Nanobody substitutions against a RelE/ParE-family toxin, residue by residue

The target is a RelE/ParE-family toxin of a type II toxin-antitoxin system, from Trichonephila: MYTIVYAKTARDIFSNLCGRQKDHLELTKEKLVEDPYRHSKPLKGKDHKGVRSARFGRHRILLRVDQEMSQVTIVGGDDRGRVYLH

The starting binder is a nanobody, and each chain is numbered sequentially from its first residue: QVKLEESGGGLVQAGRSLRLSCAASEHLSGFSALGWFRQAPGKERESVAVIQVIDGSTSYADSVKGRFTISRDNAKKTLYLQMNSLKPEDTAVYYCAASRAGYRISKSWGQGTQVTVSS

Here is the predicted structure of the unmutated complex.
């Protein structure tokens, strides 16, 4: 069971979601709490080593997993088919 | 750059207790998670206990659950591990670790303190 935290630079990335989109985000986060590896996929590319993505609707959560500390860190998101890391 | 220094290890008879301390050079509130890990000879390092800074929730390895307790004193910048009912299987070098949640996860480790439990 994992704890979800936001990287400082990603803290507000989903602040503009509507109610239904927020509900989808929270359901996806519940799945990540249970098993982040089952509910995300590795993001390809040299500059994205260790970054995984999980979908909710047309959006993506970009995350890292620290299994040793039981943490999922949200590091970015995709709000228009583009990936924002930072 | 953060310095973590473990203390409190030693030789102890099975069934007795020890308390480990980990002094940090920075406020503990600046980290996202703090934990104790251990490594026995010839084995991989394993997680023993972790505390999540944001909400104070704790997790334990199954082998120590009910016997070990992680805690902290923010004013003293110190993380603790209370180890009760020690068993020979608990013999290991114990490490304190602290991580920061960022774009890249940053983890810092102490030098370790030896705990040896005799029958």
């Amino acid at each position: 069971m994992y704890t979800i935290v936001y990287a400082k630079t990603a803290r507000d990335i989903f602040s503009n979601l509507c109610g239904r989109q927020k509900d989808h985000l929270e359901l996806t986060k519940e799945k990540l709490v249970e098993d982040p590896y089952r509910h995300s996929k590795p993001l390809k590319g040299k500059d994205h080593k260790g970054v995984r993505s999980a979908r909710f609707g047309r959006h993506r959560i970009l995350l890292r997993v620290d299994q040793e500390m039981s943490q999922v860190t949200i590091v970015g998101g995709d709000d228009r088919g583009r990936v924002y890391l930072h | 750059q953060v310095k973590l220094e473990e203390s409190g290890g030693g030789l102890v008879q099975a069934g007795r207790s020890l308390r480990l301390s980990c002094a940090a050079s920075e406020h503990l509130s600046g980290f996202s998670a703090l934990g104790w890990f251990r490594q026995a000879p010839g084995k991989e390092r394993e997680s023993v206990a972790v505390i999540q800074v944001i909400d104070g929730s704790t997790s334990y390895a199954d082998s120590v659950k009910g016997r070990f307790t992680i805690s902290r004193d923010n004013a003293k910048k110190t993380l603790y591990l209370q180890m009760n009912s020690l068993k020979p299987e608990d013999t290991a070098v114990y490490y304190c670790a602290a991580s920061r949640a960022g774009y890249r996860i940053s983890k810092s480790w102490g030098q370790g303190t030896q705990v040896t439990v005799s029958s």

None of the binders described here has been made or tested; the structures and the effects on binding are all computed.

1. The first variant carries S99->R. S99 sits in CDR3 of the binder, where its small side chain packs against M69 in a helix of the target. The substitution is predicted to weaken binding sharply, so the parent sequence stays as it was. The model does not settle on a trustworthy placement for R99, so no new contacts can be described. A likely reason is size: arginine is much larger than serine, and a spot that suits a small residue may not have room for it.

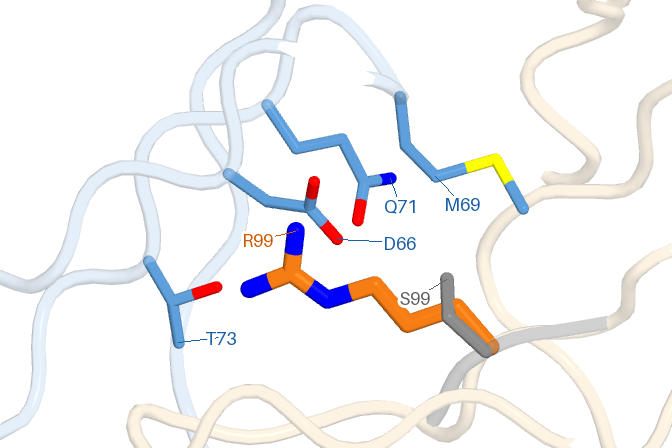
Close-up of S99->R, with the old side chain in gray, the new one in orange and target residues D66, M69, Q71 and T73 in blue. These views use one predicted model apiece and draw its polar contacts as dashes; the discussion ignores those that don't recur across predictions.

2. The next variant carries K107->Y. K107, also in CDR3, forms a salt bridge with D66 and E68 of the target and packs against M69. Predicted affinity falls steeply, and the parent sequence is kept. The complex is not modelled with enough confidence to say what Y107 would touch. One plausible cost is the lost positive charge, which in this parent faces two acidic target residues; tyrosine is neutral and cannot replace that attraction.

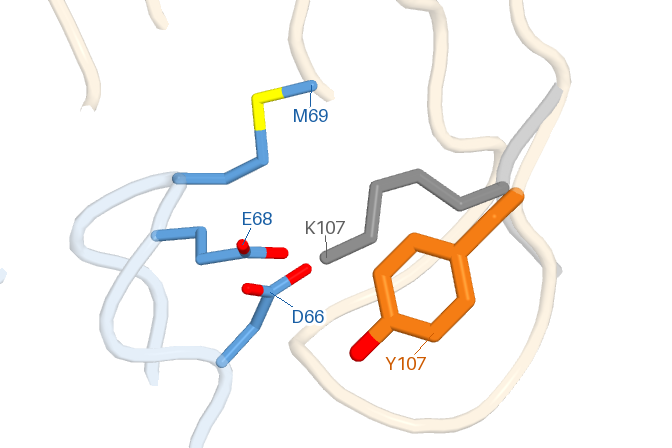
Close-up of K107->Y, placed on the parent's pose, with target residues D66, E68 and M69.

3. This variant carries I54->T, in CDR2. In the parent sequence I54 makes only glancing contact with T3 and V5, two strand residues of the target. The substitution is expected to hurt binding badly, and the parent sequence is unchanged. No dependable pose is available for T54. Threonine is smaller and more polar than isoleucine, so it may be a poorer neighbor for the hydrophobic V5, although such light contact does not really account for so large a predicted loss.

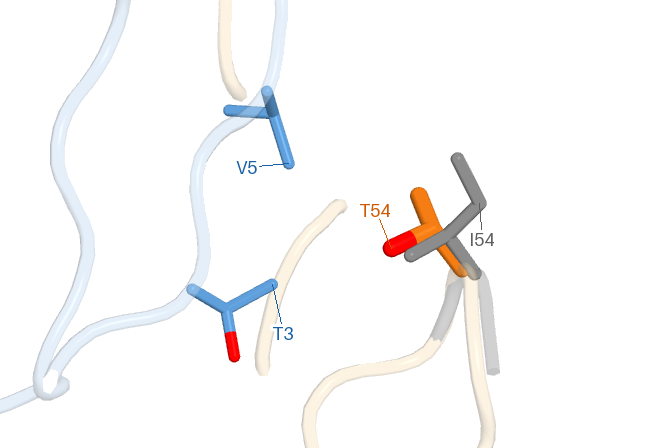
Close-up of I54->T, placed on the parent's pose, with target residues T3 and V5.

4. Here the substitution is A33->H, in CDR1. A33 is a small residue that packs against M69 and Q71 of the target. The change is predicted to be severely damaging, and the parent sequence carries on without it. The new contacts cannot be read, because the modelled placement is too uncertain. Histidine is far bulkier than alanine, and crowding against M69 and Q71 is the simplest explanation.

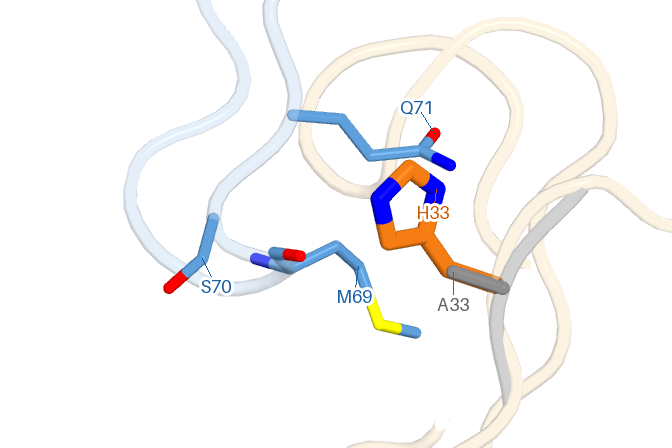
Close-up of A33->H, placed on the parent's pose, with target residues M69, S70 and Q71.

5. This variant combines S99->R with S106->E, both in CDR3. S99 packs against the target's M69, while S106 has no lasting contact with the target. Together they are predicted to weaken binding greatly, so neither is carried forward. Neither new side chain can be placed with confidence. S99->R alone has a similarly large predicted cost in this same parent, so the bulk of R99 may be enough to explain the result; what S106->E contributes cannot be separated.

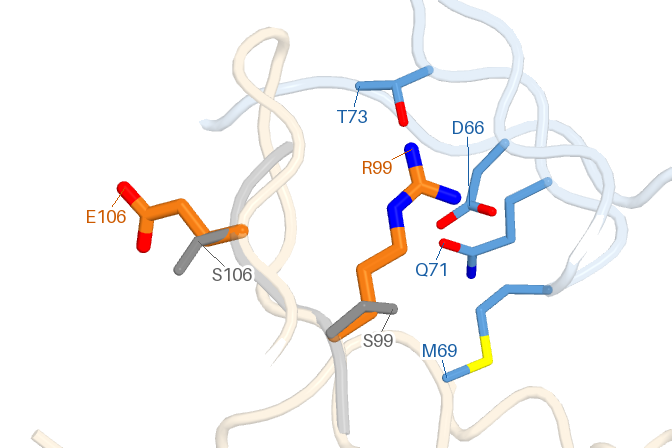
Close-up of S99->R with S106->E, placed on the parent's pose, with target residues D66, M69, Q71 and T73.

6. The substitution is K107->R, which keeps the positive charge at this CDR3 position. K107 forms a salt bridge with D66 and E68 of the target and packs against M69. Even so, predicted affinity drops a long way, and the parent sequence keeps its lysine. The model gives no reliable view of R107. Charge cannot be the explanation, since it is preserved. Arginine's larger, differently shaped end group may fit less well, but the contacts do not settle the matter.

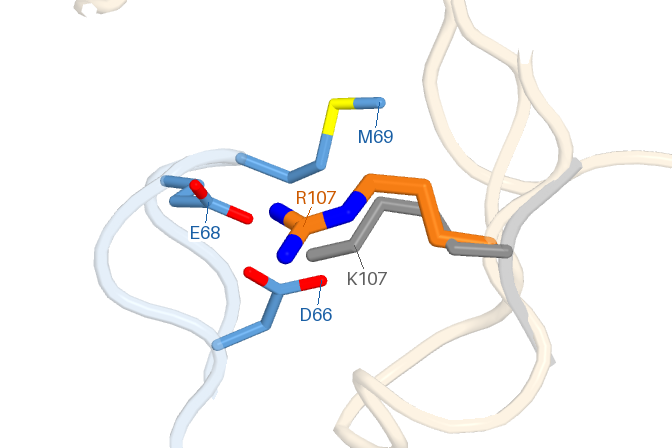
Close-up of K107->R, placed on the parent's pose, with target residues D66, E68 and M69.

7. This variant carries Y103->F, in CDR3. The side chain of Y103 hydrogen-bonds to the backbone of D47 in a target loop and packs against L85, while its own backbone hydrogen-bonds to R64. The substitution is predicted to be tolerated, with binding about the same, and the parent sequence keeps its tyrosine. F103 loses the bond to D47, but it retains the backbone bond to R64 and the packing on L85, and it also packs against H86. The aromatic ring, which both residues share, probably matters more here than the hydroxyl group.

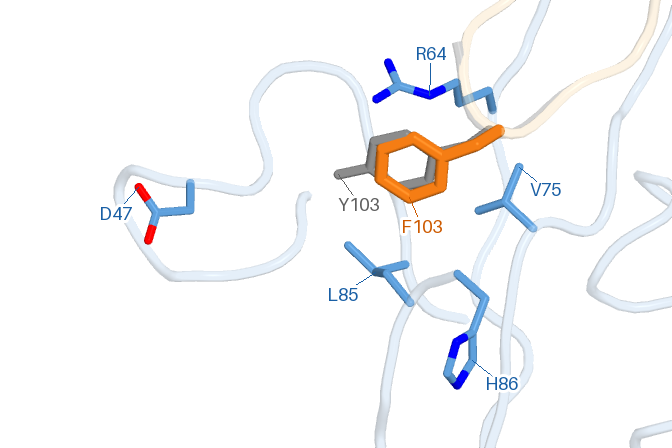
Close-up of Y103->F with target residues D47, R64, V75, L85 and H86.

8. Two substitutions come together here: V50->I in CDR2 and Y103->Q in CDR3. V50 packs against M69 of the target; Y103 bonds to the backbone of D47, packs on L85 and makes a backbone hydrogen bond to R64. The pair is predicted to weaken binding, though less drastically than many single changes, and the parent sequence stands. I50 still packs against M69, whereas Q103 only grazes R64, and the neighboring I105 loses its packing on R64 and D66. The losses gather around position 103, where glutamine lacks an aromatic ring, but the two effects were not tested apart.

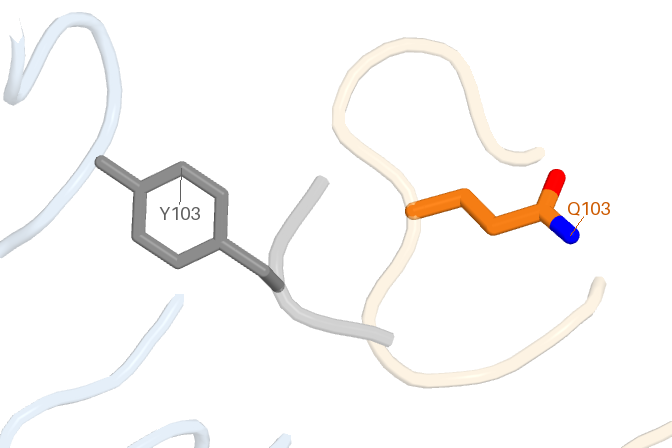
Close-up of Y103->Q, with the parent binder laid onto the new pose; no target residue is close enough to be drawn.

9. The substitution is G35->V, in CDR1. G35 has no side chain beyond hydrogen and makes only slight contact with the target's M69. Binding is predicted to suffer heavily, so the glycine remains in the parent sequence. No confident arrangement emerges for V35. Valine adds bulk where there was none, which may disturb the fit beside M69.

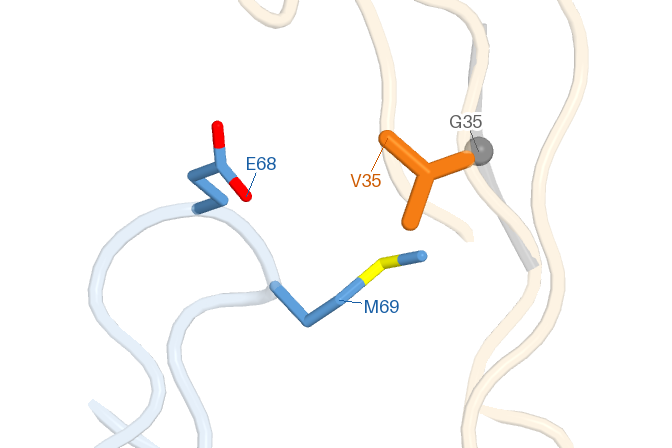
Close-up of G35->V, placed on the parent's pose, with target residues E68 and M69.

10. This variant joins Y103->W and K107->N, both in CDR3. Y103 contacts D47, R64 and L85 of the target as already described, and K107 supplies the salt bridge to D66 and E68 along with packing on M69. The combination is expected to hurt binding severely and is not carried forward. The new residues cannot be placed reliably. Asparagine removes the positive charge near D66 and E68, a possible cause, but tryptophan's greater size could also contribute, and nothing here isolates either one.

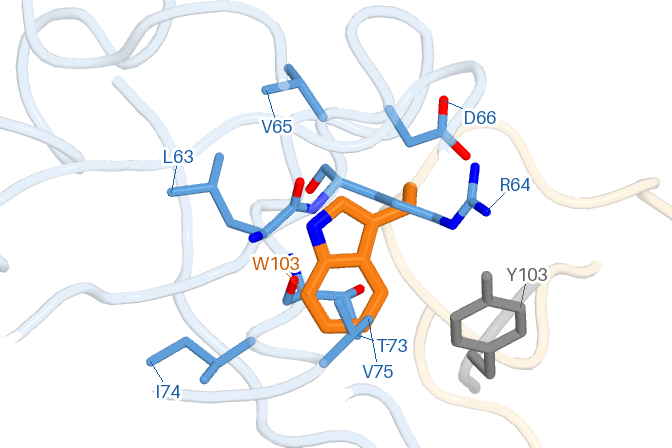
Close-up of Y103->W, placed on the parent's pose, with target residues L63, R64, V65, D66, T73, I74 and V75.

11. Here the substitution is I105->L, in CDR3. I105 packs against R64 and D66, neighbors on a target strand. Despite the similarity of the two residues, predicted affinity falls sharply, and isoleucine stays in the parent sequence. The pose for L105 is too uncertain to interpret. Size and hydrophobicity are nearly identical, so only the different branching of the side chain is left as a candidate reason, and the contacts cannot confirm it.

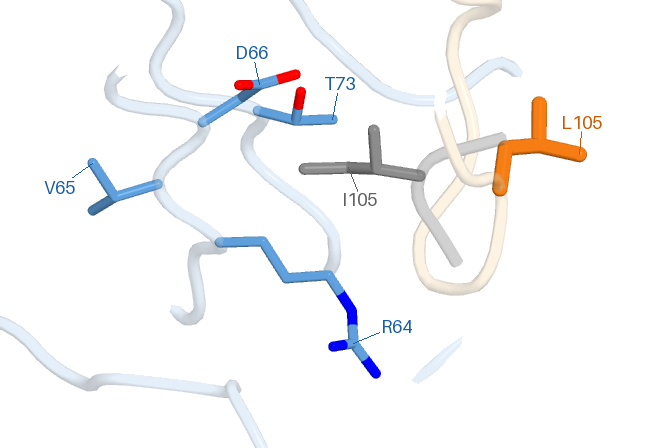
Close-up of I105->L, placed on the parent's pose, with target residues R64, V65, D66 and T73.

12. This variant carries R104->E, in CDR3. R104 lies close to R64 of the target, placing two positive charges near each other. The substitution is predicted to strengthen binding, and the variant becomes the new parent sequence. E104 makes only light contact with R64, so the gain does not come from extensive packing. The likely reason is charge: a repulsive pairing is replaced by one of opposite sign.

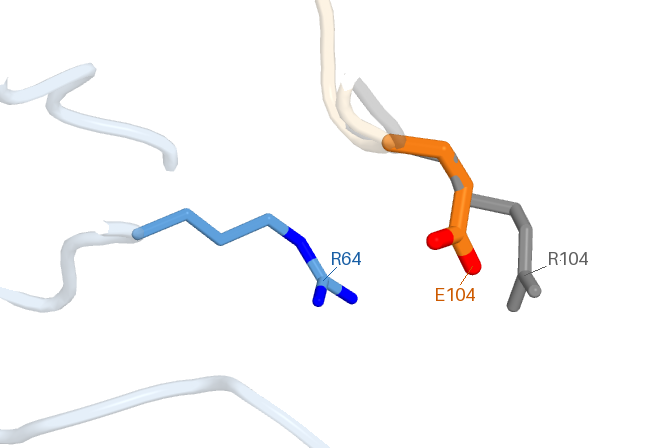
Close-up of R104->E with target residue R64.

13. Two substitutions are made together: D55->N in CDR2 and K107->Y in CDR3. D55 has no lasting contact with the target, while K107 holds the salt bridge to D66 and E68 and packs on M69. The pair is predicted to be advantageous, and this variant, which also keeps E104, becomes the parent sequence. N55 brushes against T3. Y107 hydrogen-bonds to D66 and packs against D66 and M69. Elsewhere, the side chain of the binder's S47 gains a hydrogen bond to the backbone of E68, while S99 loses its firm packing on M69. Tyrosine may suit this spot by offering both polarity and an aromatic surface. Yet K107->Y alone was predicted to be damaging in the original parent, so the benefit may depend on N55, on E104 or on both.

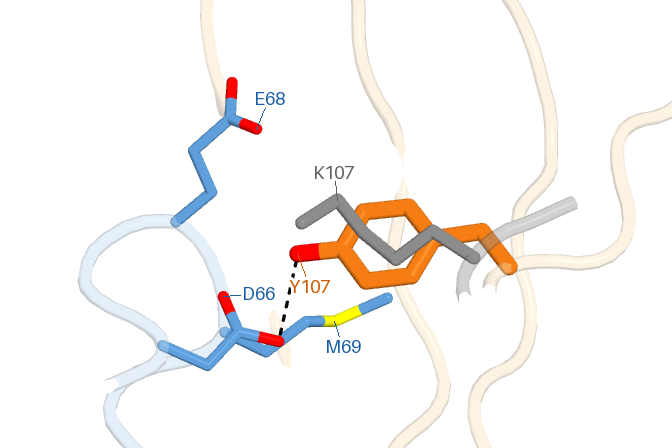
Close-up of K107->Y with target residues D66, E68 and M69.

14. The substitution is Y107->L. In the current parent sequence Y107 hydrogen-bonds to D66 of the target and packs against both D66 and M69. Replacing it is predicted to be highly damaging, so tyrosine is kept. The model offers no firm placement for L107. Leucine is hydrophobic and has no polar group to bond with D66, which probably explains at least part of the loss.

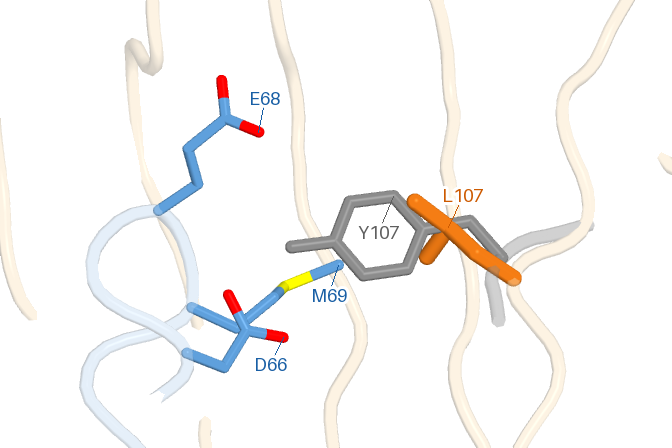
Close-up of Y107->L, placed on the parent's pose, with target residues D66, E68 and M69.

15. This variant carries E104->T, in CDR3. E104 touches the target's R64 only lightly. Binding is nevertheless predicted to weaken greatly, and the parent sequence retains glutamate. T104 has no stable contact with the target. Threonine is neutral, so the favorable charge opposite R64 disappears; that is the likeliest reason, although the lost contact is small beside the predicted effect.

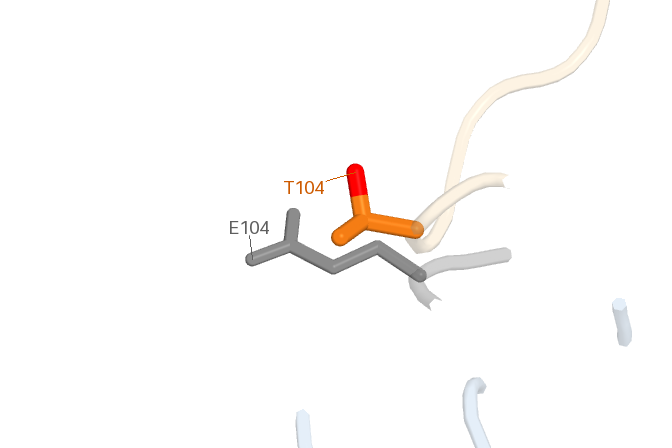
Close-up of E104->T, with the parent binder laid onto the new pose; no target residue is close enough to be drawn.

16. Here S99->Q is tried in CDR3. In this parent sequence S99 makes slight contact with M69 and Q71 of the target. The substitution is expected to be strongly harmful, and serine remains. No clear pose is obtained for Q99. Glutamine is uncharged but considerably longer than serine, so size again looks like the probable difficulty at this position.

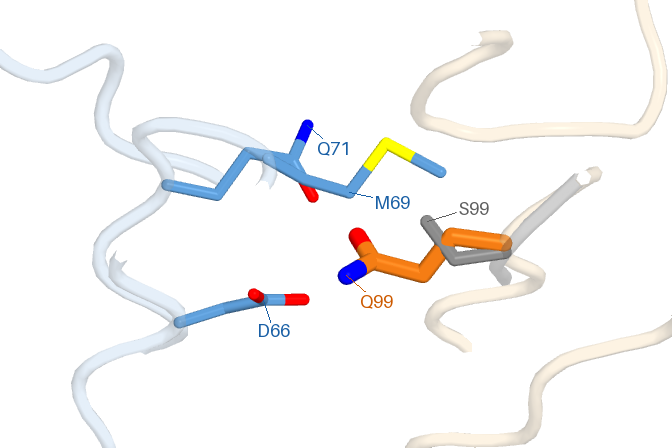
Close-up of S99->Q, placed on the parent's pose, with target residues D66, M69 and Q71.

17. This variant pairs S99->R with Y107->L, both in CDR3. S99 skims M69 and Q71, and Y107 hydrogen-bonds to D66 and packs on D66 and M69. The pair is predicted to cut affinity severely, leaving the parent sequence unchanged. This time the contacts can be read. R99 forms a salt bridge with D66, hydrogen-bonds to Q71 and T73, and packs on D66 and M69. L107 packs only on M69, and S47 loses its bond to the backbone of E68. The new contacts of R99 evidently do not make up for the change in the model. Loss of tyrosine's polar contact with D66 is a plausible part of the cost, but the shares of the two substitutions remain unknown.

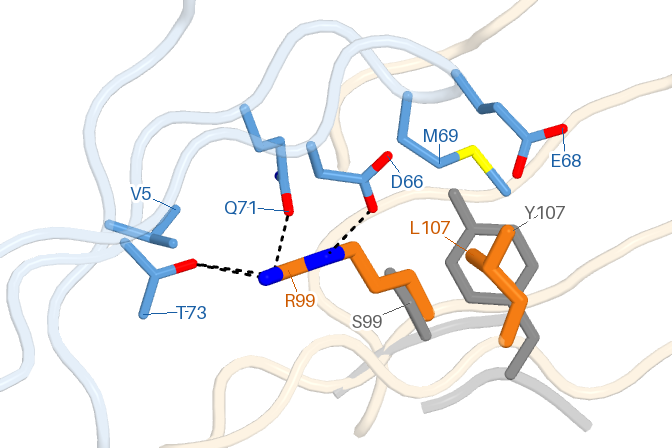
Close-up of S99->R with Y107->L, with target residues V5, D66, E68, M69, Q71 and T73.

18. The substitutions are Y103->F and E104->G, adjacent in CDR3. Y103 packs against V75 and L85 of the target and makes a backbone hydrogen bond to R64; E104 lightly touches R64. Together they are predicted to be very damaging, and neither enters the parent sequence. F103 keeps the backbone bond but loses the packing on V75 and L85, G104 still only grazes R64, and I105 no longer packs on R64. Since Y103->F was tolerated in an earlier parent, the missing negative charge at 104 is the stronger suspect, though the pair does not prove it.

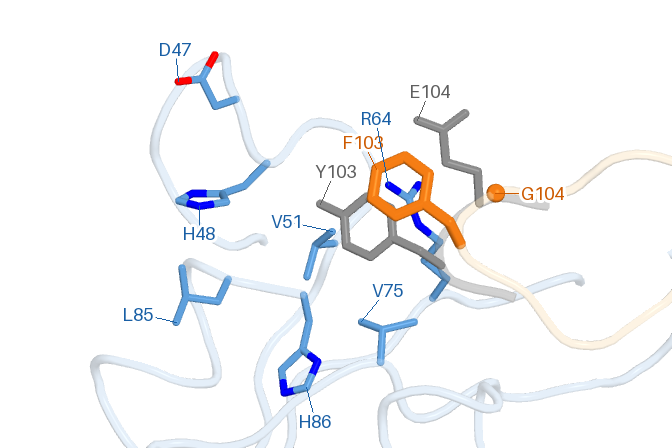
Close-up of Y103->F with E104->G, with target residues D47, H48, V51, R64, V75, L85 and H86.

19. This variant combines Q52->N in CDR2 with Y107->K in CDR3. The side chain of Q52 hydrogen-bonds to Q71 and to the backbone of M69, and it packs on T3 and Q71; Y107 bonds to D66 and packs on D66 and M69. Predicted affinity falls far, and the parent sequence is retained. N52 now bonds to and packs on T3 alone, while K107 regains the salt bridge to D66 and E68 and packs on M69. I54 gains packing on V5, but A33 loses its packing on Q71 and S47 its bond to E68. Asparagine is shorter than glutamine, which may explain the contacts lost at 52, but the role of Y107->K cannot be separated.

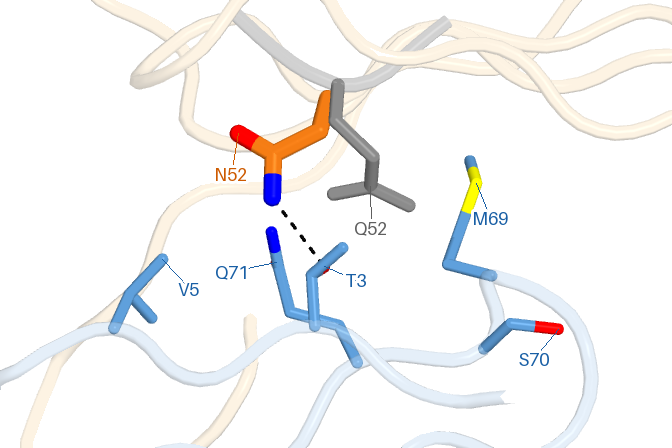
Close-up of Q52->N with target residues T3, V5, M69, S70 and Q71.

The best design overall is the parent sequence that emerged from variant 13, carrying D55->N, R104->E and K107->Y. It is predicted to bind much more strongly than the starting binder, with moderate confidence in the modelled interface: QVKLEESGGGLVQAGRSLRLSCAASEHLSGFSALGWFRQAPGKERESVAVIQVINGSTSYADSVKGRFTISRDNAKKTLYLQMNSLKPEDTAVYYCAASRAGYEISYSWGQGTQVTVSS

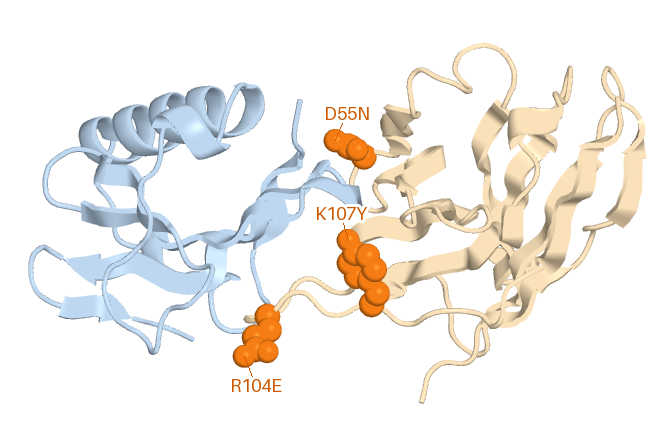
The whole complex, with the target in pale blue, the binder in pale orange and the side chains that differ from the start shown as orange spheres.

What this target wants from a binder, as far as the predictions go, is a close fit around M69 and well-matched polarity along the strand holding R64 and D66. Around M69 they favor small residues at 33, 35 and 99, since every larger replacement tried there is predicted to be costly, even an R99 that gains a salt bridge. V50 and F37 add hydrophobic packing, and I54 is best left as isoleucine. Q52 and S32 supply hydrogen bonds to Q71; shortening Q52 looks unwise, though that was tried only alongside another change.

In CDR3, the predictions favor an aromatic residue at 103. Phenylalanine is tolerated there on its own, while glutamine and tryptophan appeared only in weaker pairs. Position 104 should carry a negative charge opposite R64: arginine, threonine and, in a pair, glycine all fare worse. Position 105 favors isoleucine over even the closely related leucine. Position 107 needs a side chain that can engage D66 while packing on M69. Tyrosine does this in the best design, but its benefit depends on the surrounding sequence, and lysine served in the original one. The things to avoid are extra bulk beside M69, positive charge facing R64, and a purely hydrophobic residue opposite D66.